The target is a putative CheW protein from Anaeromyxobacter.

Target sequence: MLEQVMAAFVLFTAASQTFALPASCALQVLRMAAPTPVPGAPPHLRGVLDVHGTLVPVVDVAARLGAPGRPARPEDQLLLAEAGGRRVALQVDRVLEVREVTEESVETHPEWISTSPLSAGAVRLPEGVVVVQSLESWLADPALGAVPTP

Starting nanobody, numbered sequentially along the chain: QVQLVESGGGLVQAGDSLTLSCAASGRTFSYYSMGWFRQHPGKEREFVASISGRGGSTYYADSVKGRFTISRDDVKNMVYLQMNSLKPEDTAVYYCAAYFDLNSEYYYGDYDYWGQGTQVTVSS

The two are predicted to dock like this:
Amino acid sequence: MLEQVMAAFVLFTAASQTFALPASCALQVLRMAAPTPVPGAPPHLRGVLDVHGTLVPVVDVAARLGAPGRPARPEDQLLLAEAGGRRVALQVDRVLEVREVTEESVETHPEWISTSPLSAGAVRLPEGVVVVQSLESWLADPALGAVPTP
Amino acid sequence: QVQLVESGGGLVQAGDSLTLSCAASGRTFSYYSMGWFRQHPGKEREFVASISGRGGSTYYADSVKGRFTISRDDVKNMVYLQMNSLKPEDTAVYYCAAYFDLNSEYYYGDYDYWGQGTQVTVSS
């Protein structure tokens, strides 16, 4: 093994399941805050927050993935993320850690996860396989197109 | 999830130096920004110094600038506070604290992880 190429993932929980987001698109972890509701929005669009002068939609990850809705809790966290110049605050149960893995541990074969259109692949960890979320797919949600950008 | 343990506190005389240490458990320590806070009896915790994760930028409270130096060792998962020219008003419980510092330039997060504190007492 001449040189290892490492990939980094933010691990988080939603609906009691662990997921991953590429660390390259993650900006910050924030405490849960009460977003301004958007009238008529689907349940997974909790509202908008002003984060450092930028209006950012707050998306309930568990709800978007089909879990039964629940009230936001003070211990919930917001994973602030960005791709293609667009930001979103992903409401999650808890951000666990950043995990660095070899690229050999990353599987980007979408065919075996094709029933999960928000997924980008998986990462094999010692404790099990964790599904990687595609931030670009999350941002492509039509509901987010209704949120004004500054 | 990071756990933090401070050490190195004690009783010293005014003008002395003291180094505080903070040992951090957990993976990928470089993704945490670290800070030192202190609490005087009957008062709220106040900021002392911070050091960002990757890049190592440092910030200091005005009351300690020039006397205190924060540093980190990401291999040993350690944060240090070198305190020089100690004064009786530096007497406090000192706390190590951390938050996730991902790809944010100026997003200062809430410190979510705290040690239990170490007492520093500076006699005249």
């Amino acid at each position: 093994m001449l040189e290892q190429v490492m990939a980094a993932f933010v691990l988080f929980t939603a609906a009691s399941q662990t997921f991953a987001l590429p660390a390259s698109c993650a900006l910050q972890v924030l405490r849960m805050a009460a977003p301004t509701p958007v009238p008529g929005a689907p349940p997974h669009l909790r509202g908008v927050l002003d984060v450092h002068g930028t209006l950012v939609p707050v998306v309930d990850v568990a709800a978007r993935l089909g879990a039964p809705g629940r009230p936001a809790r003070p211990e919930d966290q917001l994973l602030l993320a960005e791709a293609g110049g667009r930001r979103v605050a992903l409401q999650v149960d808890r951000v666990l850690e950043v995990r660095e893995v070899t690229e050999e541990s990353v599987e980007t074969h979408p065919e075996w996860i094709s029933t999960s259109p928000l997924s980008a692949g998986a990462v094999r960890l010692p404790e099990g396989v964790v599904v990687v979320q595609s931030l670009e797919s999350w941002l492509a949600d039509p509901a987010l197109g209704a949120v004004p950008t500054p | 999830q990071v756990q933090l343990v401070e050490s190195g506190g004690g009783l010293v005389q005014a003008g002395d130096s003291l180094t505080l240490s903070c040992a951090a458990s957990g993976r990928t320590f470089s993704y945490y920004s670290m800070g030192w806070f202190r609490q005087h009896p009957g008062k709220e915790r106040e900021f002392v110094a911070s050091i960002s994760g990757r890049g190592g930028s440092t910030y200091y409270a005005d009351s300690v600038k020039g006397r205190f130096t924060i540093s980190r060792d990401d291999v040993k998962n350690m944060v240090y506070l070198q305190m020089n020219s100690l004064k009786p008003e530096d007497t406090a419980v000192y706390y190590c604290a951390a938050y996730f510092d991902l790809n944010s330039e100026y997003y200062y997060g809430d410190y979510d992880y705290w040690g239990q504190g170490t007492q520093v007492t500076v006699s005249s």

All structures and binding effects described here, however plausible, are computed predictions rather than measurements.

## Variant 1

Tyr31Val + Tyr107Thr gives a large predicted loss against the starting design, which remains the parent. In the parent, binder Tyr31 in CDR1 rests on target Val98. Binder Tyr107 in CDR3 lies against target Gln28, His52 and Leu80 and hydrogen-bonds to Arg87. The shorter replacements probably cannot span these surfaces, but the variant cannot be placed reliably, so its contacts are unknown.

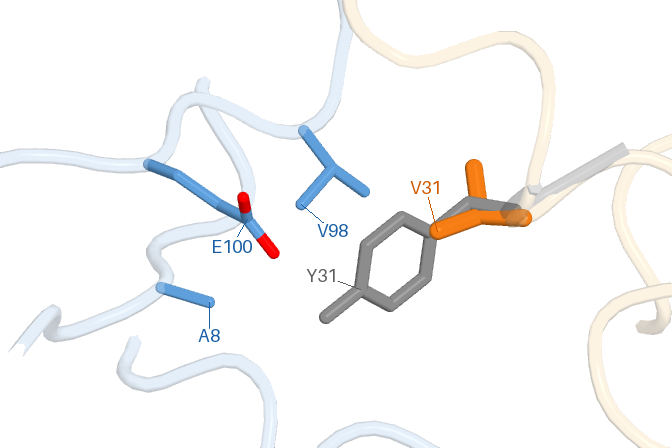
Tyr31Val laid onto the parent's pose near target Ala8, Val98 and Glu100, with the old side chain gray, the new one orange and target residues blue. Only one of the repeated predictions is pictured each time, with dashes for its possible hydrogen bonds; the discussion ignores those that don't recur across predictions.

## Variant 2

Phe100Leu + Tyr107Asp is predicted to bind more tightly and becomes the parent. In CDR3, Phe100 touches target Val29, Val95 and Glu97, whereas the leucine settles against Glu97 and Val98. Binder Asp107 makes no lasting contact, but neighbouring Tyr106 now meets target Gln28 and hydrogen-bonds to Arg87, apparently taking over the lost tyrosine's role. Binder Asn103 meanwhile loses hydrogen bonds to the backbone of target Ala23, Ser24 and Ala26. The net gain cannot be assigned to either mutation alone.

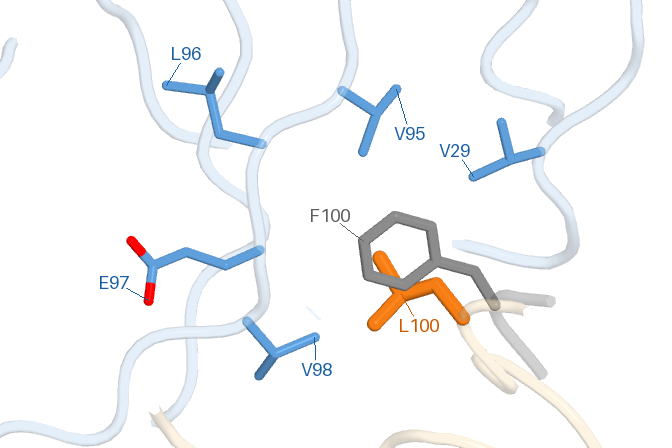
Phe100Leu beside target Val29, Val95, Glu97 and Val98.

## Variant 3

With Tyr31Lys + Tyr108Arg, the modelled interaction gets much weaker. In the parent, binder Tyr31 covers target Val98 and Glu100 and hydrogen-bonds to the latter, while Tyr108 in CDR3 touches and hydrogen-bonds to target His52. No dependable pose emerges for the variant. Flexible, positively charged chains may be poor substitutes for rings that offer both a flat surface and a hydroxyl.

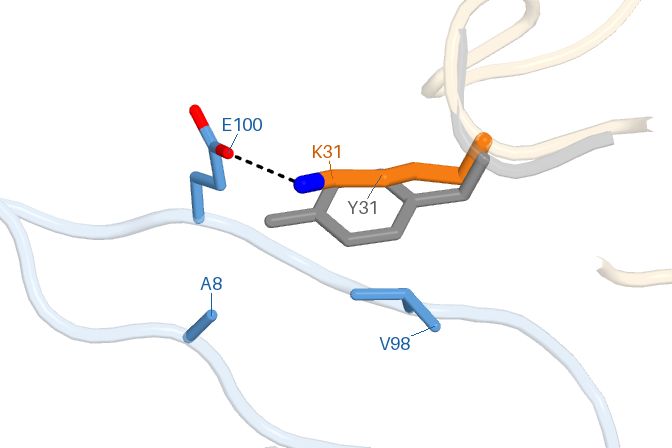
Tyr31Lys near target Ala8, Val98 and Glu100.

## Variant 4

Asp101Gly + Asp110Gln, both in CDR3, is predicted to bind far more weakly. The parent's Asp101 has no persistent partner on the target, while its Asp110 lies against target Arg31. Glutamine removes a negative charge beside that arginine, and glycine may loosen the loop, though there is no trustworthy model of the complex to test either idea.

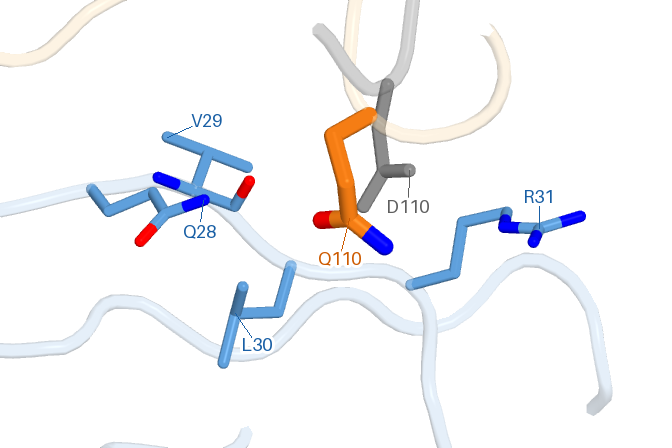
Asp110Gln alongside target Gln28, Val29, Leu30 and Arg31.

## Variant 5

Asn103Ile + Asp110Gln brings a large predicted loss. In CDR3, Ile103 touches target Leu27 as the asparagine does, but Gln110 only grazes the target strand from Gln28 to Arg31. Binder Leu100 leaves target Glu97, and binder Leu102 and Tyr106 leave target Gln28, which binder Tyr108 picks up. Asp110Gln has now appeared in two losses, suggesting that its charge matters, although neither variant isolates it.

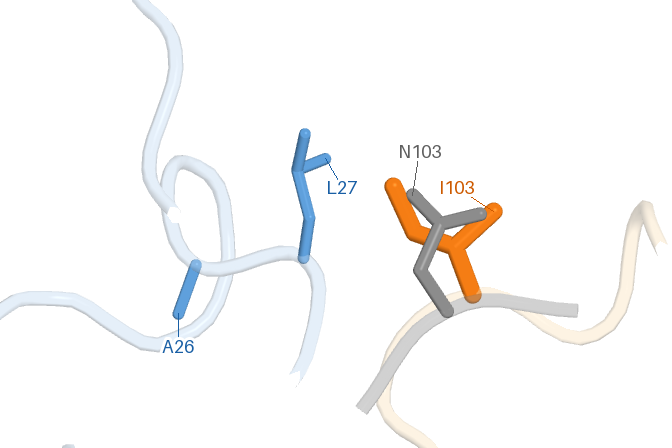
Asn103Ile next to target Ala26 and Leu27.

## Variant 6

Combining Asp101Gly + Asn103Ile makes the modelled interaction much weaker, and no reliable pose is found. Binder Asp110 is intact, so this pair is damaging without any change there. Of the two parent residues, only Asn103 steadily touches the target, at Leu27. Direct contacts therefore explain little, and a disturbed CDR3 shape is one possibility.

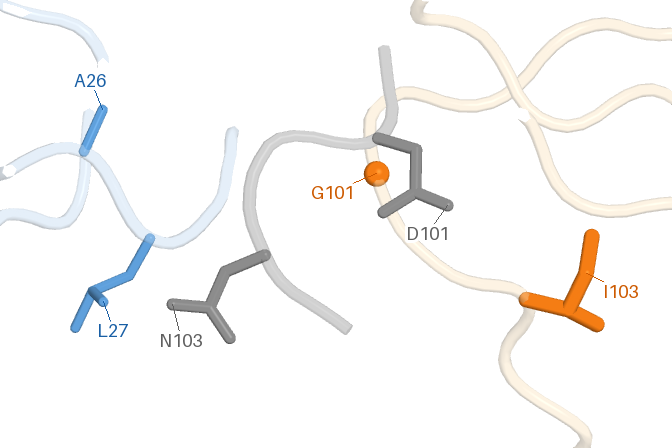
Asp101Gly + Asn103Ile laid onto the parent's pose, with target Ala26 and Leu27.

## Variant 7

For Tyr31Gly + Tyr106Leu, the predicted loss is large. Glycine removes the binder side chain that covers target Val98 and Glu100. The parent's Tyr106 nestles among target Leu27, Gln28, His52 and Leu80 and hydrogen-bonds to Arg87, a bond that a leucine side chain cannot make. Weakening two separate patches may be why the variant finds no settled position.

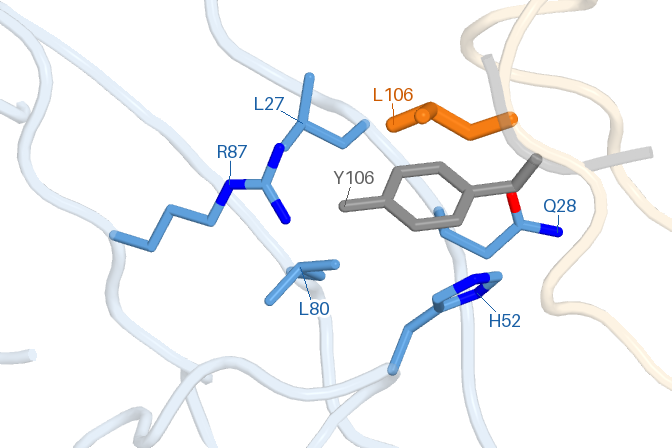
Tyr106Leu among target Leu27, Gln28, His52, Leu80 and Arg87.

## Variant 8

Tyr31Asn + Tyr106Gly is predicted to bind much more weakly, with its placement uncertain. Asparagine can form hydrogen bonds, but lacks tyrosine's reach toward target Glu100 and its broad face for Val98. Glycine offers no side chain to the target patch around His52 and Leu80. Losing both rings again appears costly, though their shares cannot be separated.

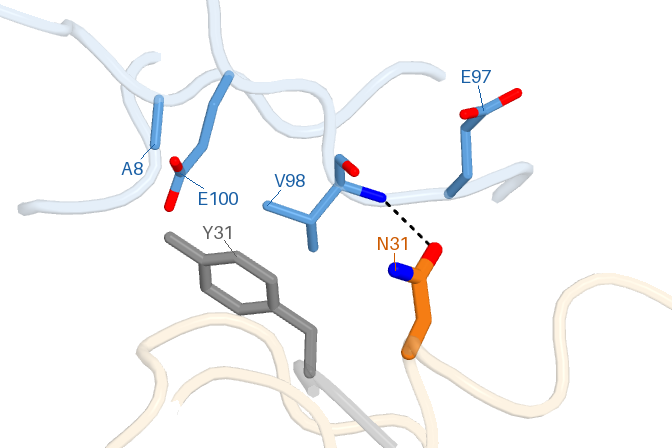
Tyr31Asn near target Ala8, Glu97, Val98 and Glu100.

## Variant 9

Thr28Asn + Leu102Pro leaves predicted binding essentially unchanged, and the parent is kept. In CDR1, Asn28 preserves threonine's hydrogen bond to the backbone of target Val98 and adds contact with Glu100. In CDR3, Pro102 retains leucine's contacts with target Val10 and Ala26 but gives up Leu27 and Gln28. Either both mutations are tolerated or their effects cancel.

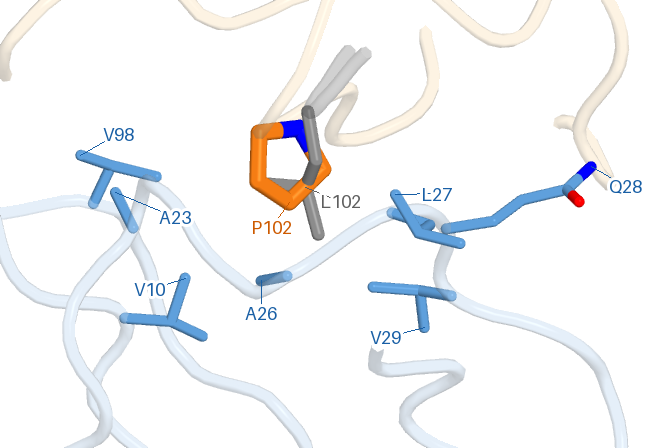
Leu102Pro with target Val10, Ala26, Leu27, Gln28 and their neighbours.

## Variant 10

The modelled interaction of Tyr31Gln + Tyr32Phe is weaker than the parent's. Binder Gln31 still touches target Val98 and hydrogen-bonds to its backbone, but lacks tyrosine's contacts with Glu100. Binder Tyr32 only brushes target Leu96 and Glu97, and its replacement holds no steady contact. Among other rearrangements, binder Thr28 loses its bond to target Val98. Glutamine may partly stand in for tyrosine, which would fit a milder loss than in the earlier variants mutated at position 31.

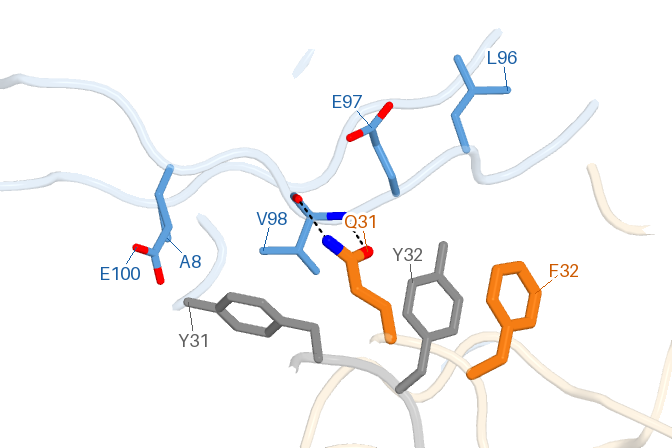
Tyr31Gln + Tyr32Phe beside target Leu96, Glu97, Val98 and Glu100.

## Variant 11

Leu102Val + Ser104Pro yields a large predicted gain, and both mutations pass into the new parent. Binder Val102 keeps leucine's contacts with target Val10 and Ala26, trades packing against Leu27 and Gln28 for Ala23 and Val98, and forms a main-chain hydrogen bond with Leu27. Binder Leu100 now pairs its backbone with that of target Val29, and binder Asn103 regains its bond to target Ala23.

Neither serine nor proline at binder position 104 holds a target contact. Proline restricts the backbone and beta-branched valine favors an extended chain, so together they may shape CDR3 to pair with the target strand. Their separate contributions are unknown.

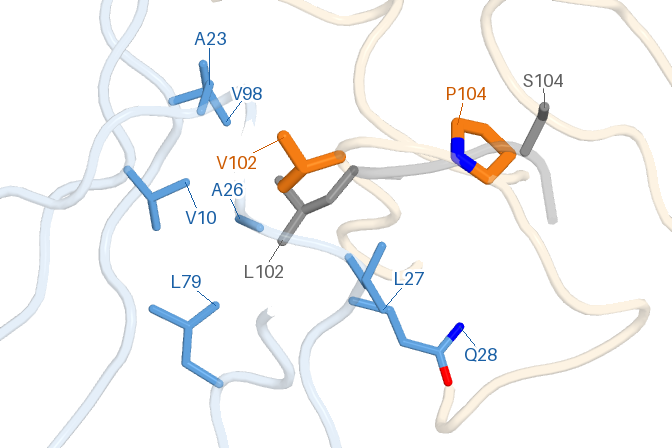
Leu102Val + Ser104Pro with target residues including Val10, Ala23, Ala26, Leu27 and Val98.

## Variant 12

Asn103Gly + Glu105Lys is predicted to bind more weakly. The parent's Asn103 hydrogen-bonds to the backbone of target Ala23, Ala26 and Leu27, whereas glycine scarcely reaches the last two. Binder Glu105 forms a salt bridge with target Arg87, despite lying near Glu82. Lysine touches target Leu27 but puts a positive charge beside Arg87. Both the lost bonds and the repulsion could contribute, and binder Leu100 also detaches from target Val29.

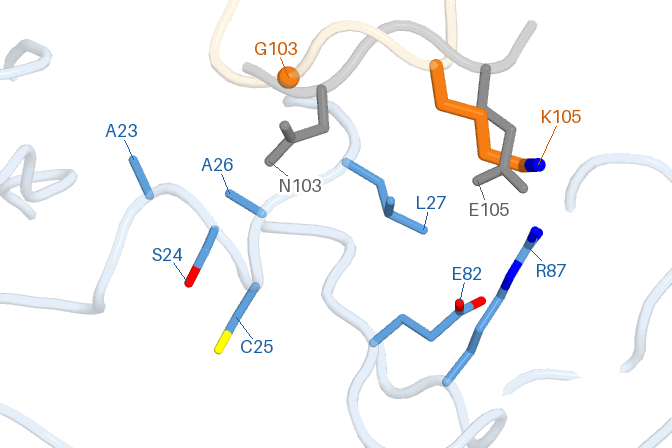
Asn103Gly + Glu105Lys near target Ala23 to Leu27, Glu82 and Arg87.

## Variant 13

With Thr28Lys + Tyr31Asp comes a large predicted loss. Binder Lys28 keeps the bond to the backbone of target Val98 and gains a salt bridge with Glu97, but sits near the like-charged Arg99. Binder Asp31 contacts target Glu97 and Val98 and loses tyrosine's bond to Glu100; an acid probably suits these acidic surroundings poorly. The pose shifts, and the backbone bond between binder Leu100 and target Val29 disappears. A new salt bridge need not improve the whole interface.

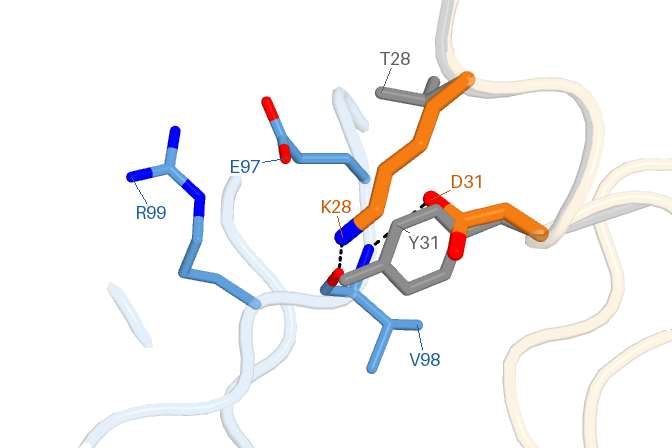
Thr28Lys + Tyr31Asp, with the parent laid onto the new pose, beside target Glu97, Val98 and Arg99.

## Variant 14

Asn103His + Tyr108Gly greatly weakens the modelled interaction. Binder His103 leans on target Leu27 without asparagine's hydrogen bonds, perhaps because its ring fits poorly against the backbone there. Binder Gly108 loses both the packing and the hydrogen bond with target His52. Binder Leu100 again separates from target Val29, suggesting that the disturbance spreads along CDR3.

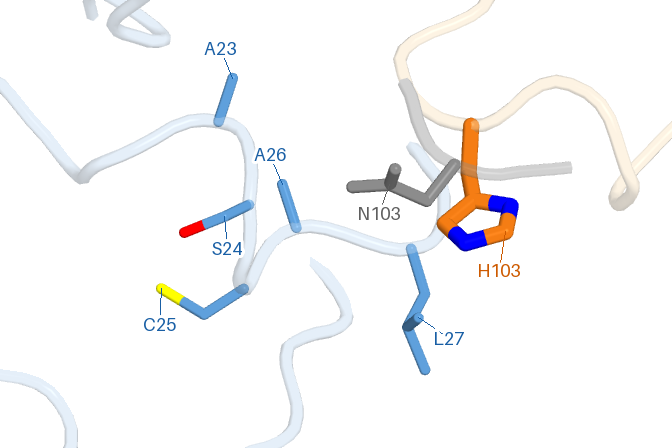
Asn103His alongside the target segment from Ala23 to Leu27.

## Variant 15

Arg27Ile + Tyr108Val is predicted to bind far more weakly. In CDR1, the parent's Arg27 forms a salt bridge with target Glu97 and lies against Arg99 despite their like charges; isoleucine keeps neither contact. Binder Val108 exchanges tyrosine's hold on target His52 for a hydrogen bond from its backbone to target Gln28. Binder Thr28 and Leu100 also lose their bonds to the target backbone, and the new contacts appear not to compensate.

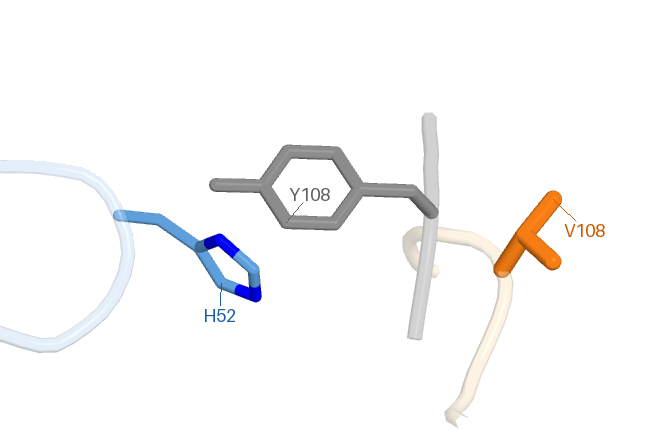
Tyr108Val near target His52.

## What the target wants

The best design is variant 11, which carries Phe100Leu + Leu102Val + Ser104Pro + Tyr107Asp. It has a confidently modelled interface and is predicted to bind far more tightly than the starting nanobody.

Final sequence: QVQLVESGGGLVQAGDSLTLSCAASGRTFSYYSMGWFRQHPGKEREFVASISGRGGSTYYADSVKGRFTISRDDVKNMVYLQMNSLKPEDTAVYYCAAYLDVNPEYDYGDYDYWGQGTQVTVSS

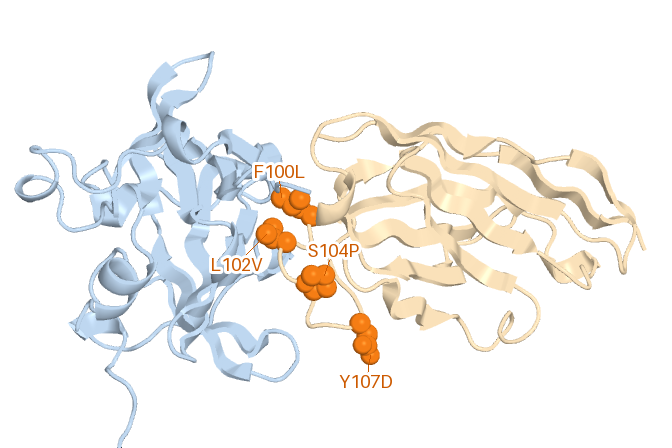
The final complex, with the target pale blue, the binder pale orange and side chains that differ from the start as orange spheres.

The predictions favor a CDR3 that hydrogen-bonds along the target backbone between Ala23 and Val29. In the binder, this goes with aliphatic side chains at 100 and 102, a small amide at 103 and proline at 104. Binder tyrosines at 106 and 108 cover the target patch around His52, while position 107 can do without a ring when Tyr106 takes its place. Acidic binder residues at 105 and 110 complement target Arg87 and Arg31.

In CDR1, the predictions favor arginine at 27 for target Glu97, a small hydrogen-bonding residue at 28 for the backbone of target Val98, and tyrosine at 31 across target Val98 and Glu100.

They disfavor replacing binder Tyr31, Asn103, Tyr106 or Tyr108, removing or reversing the paired charges, and introducing glycine at the CDR3 positions tested. Because every variant carries two mutations, these preferences are firmer for the combinations than for any single residue.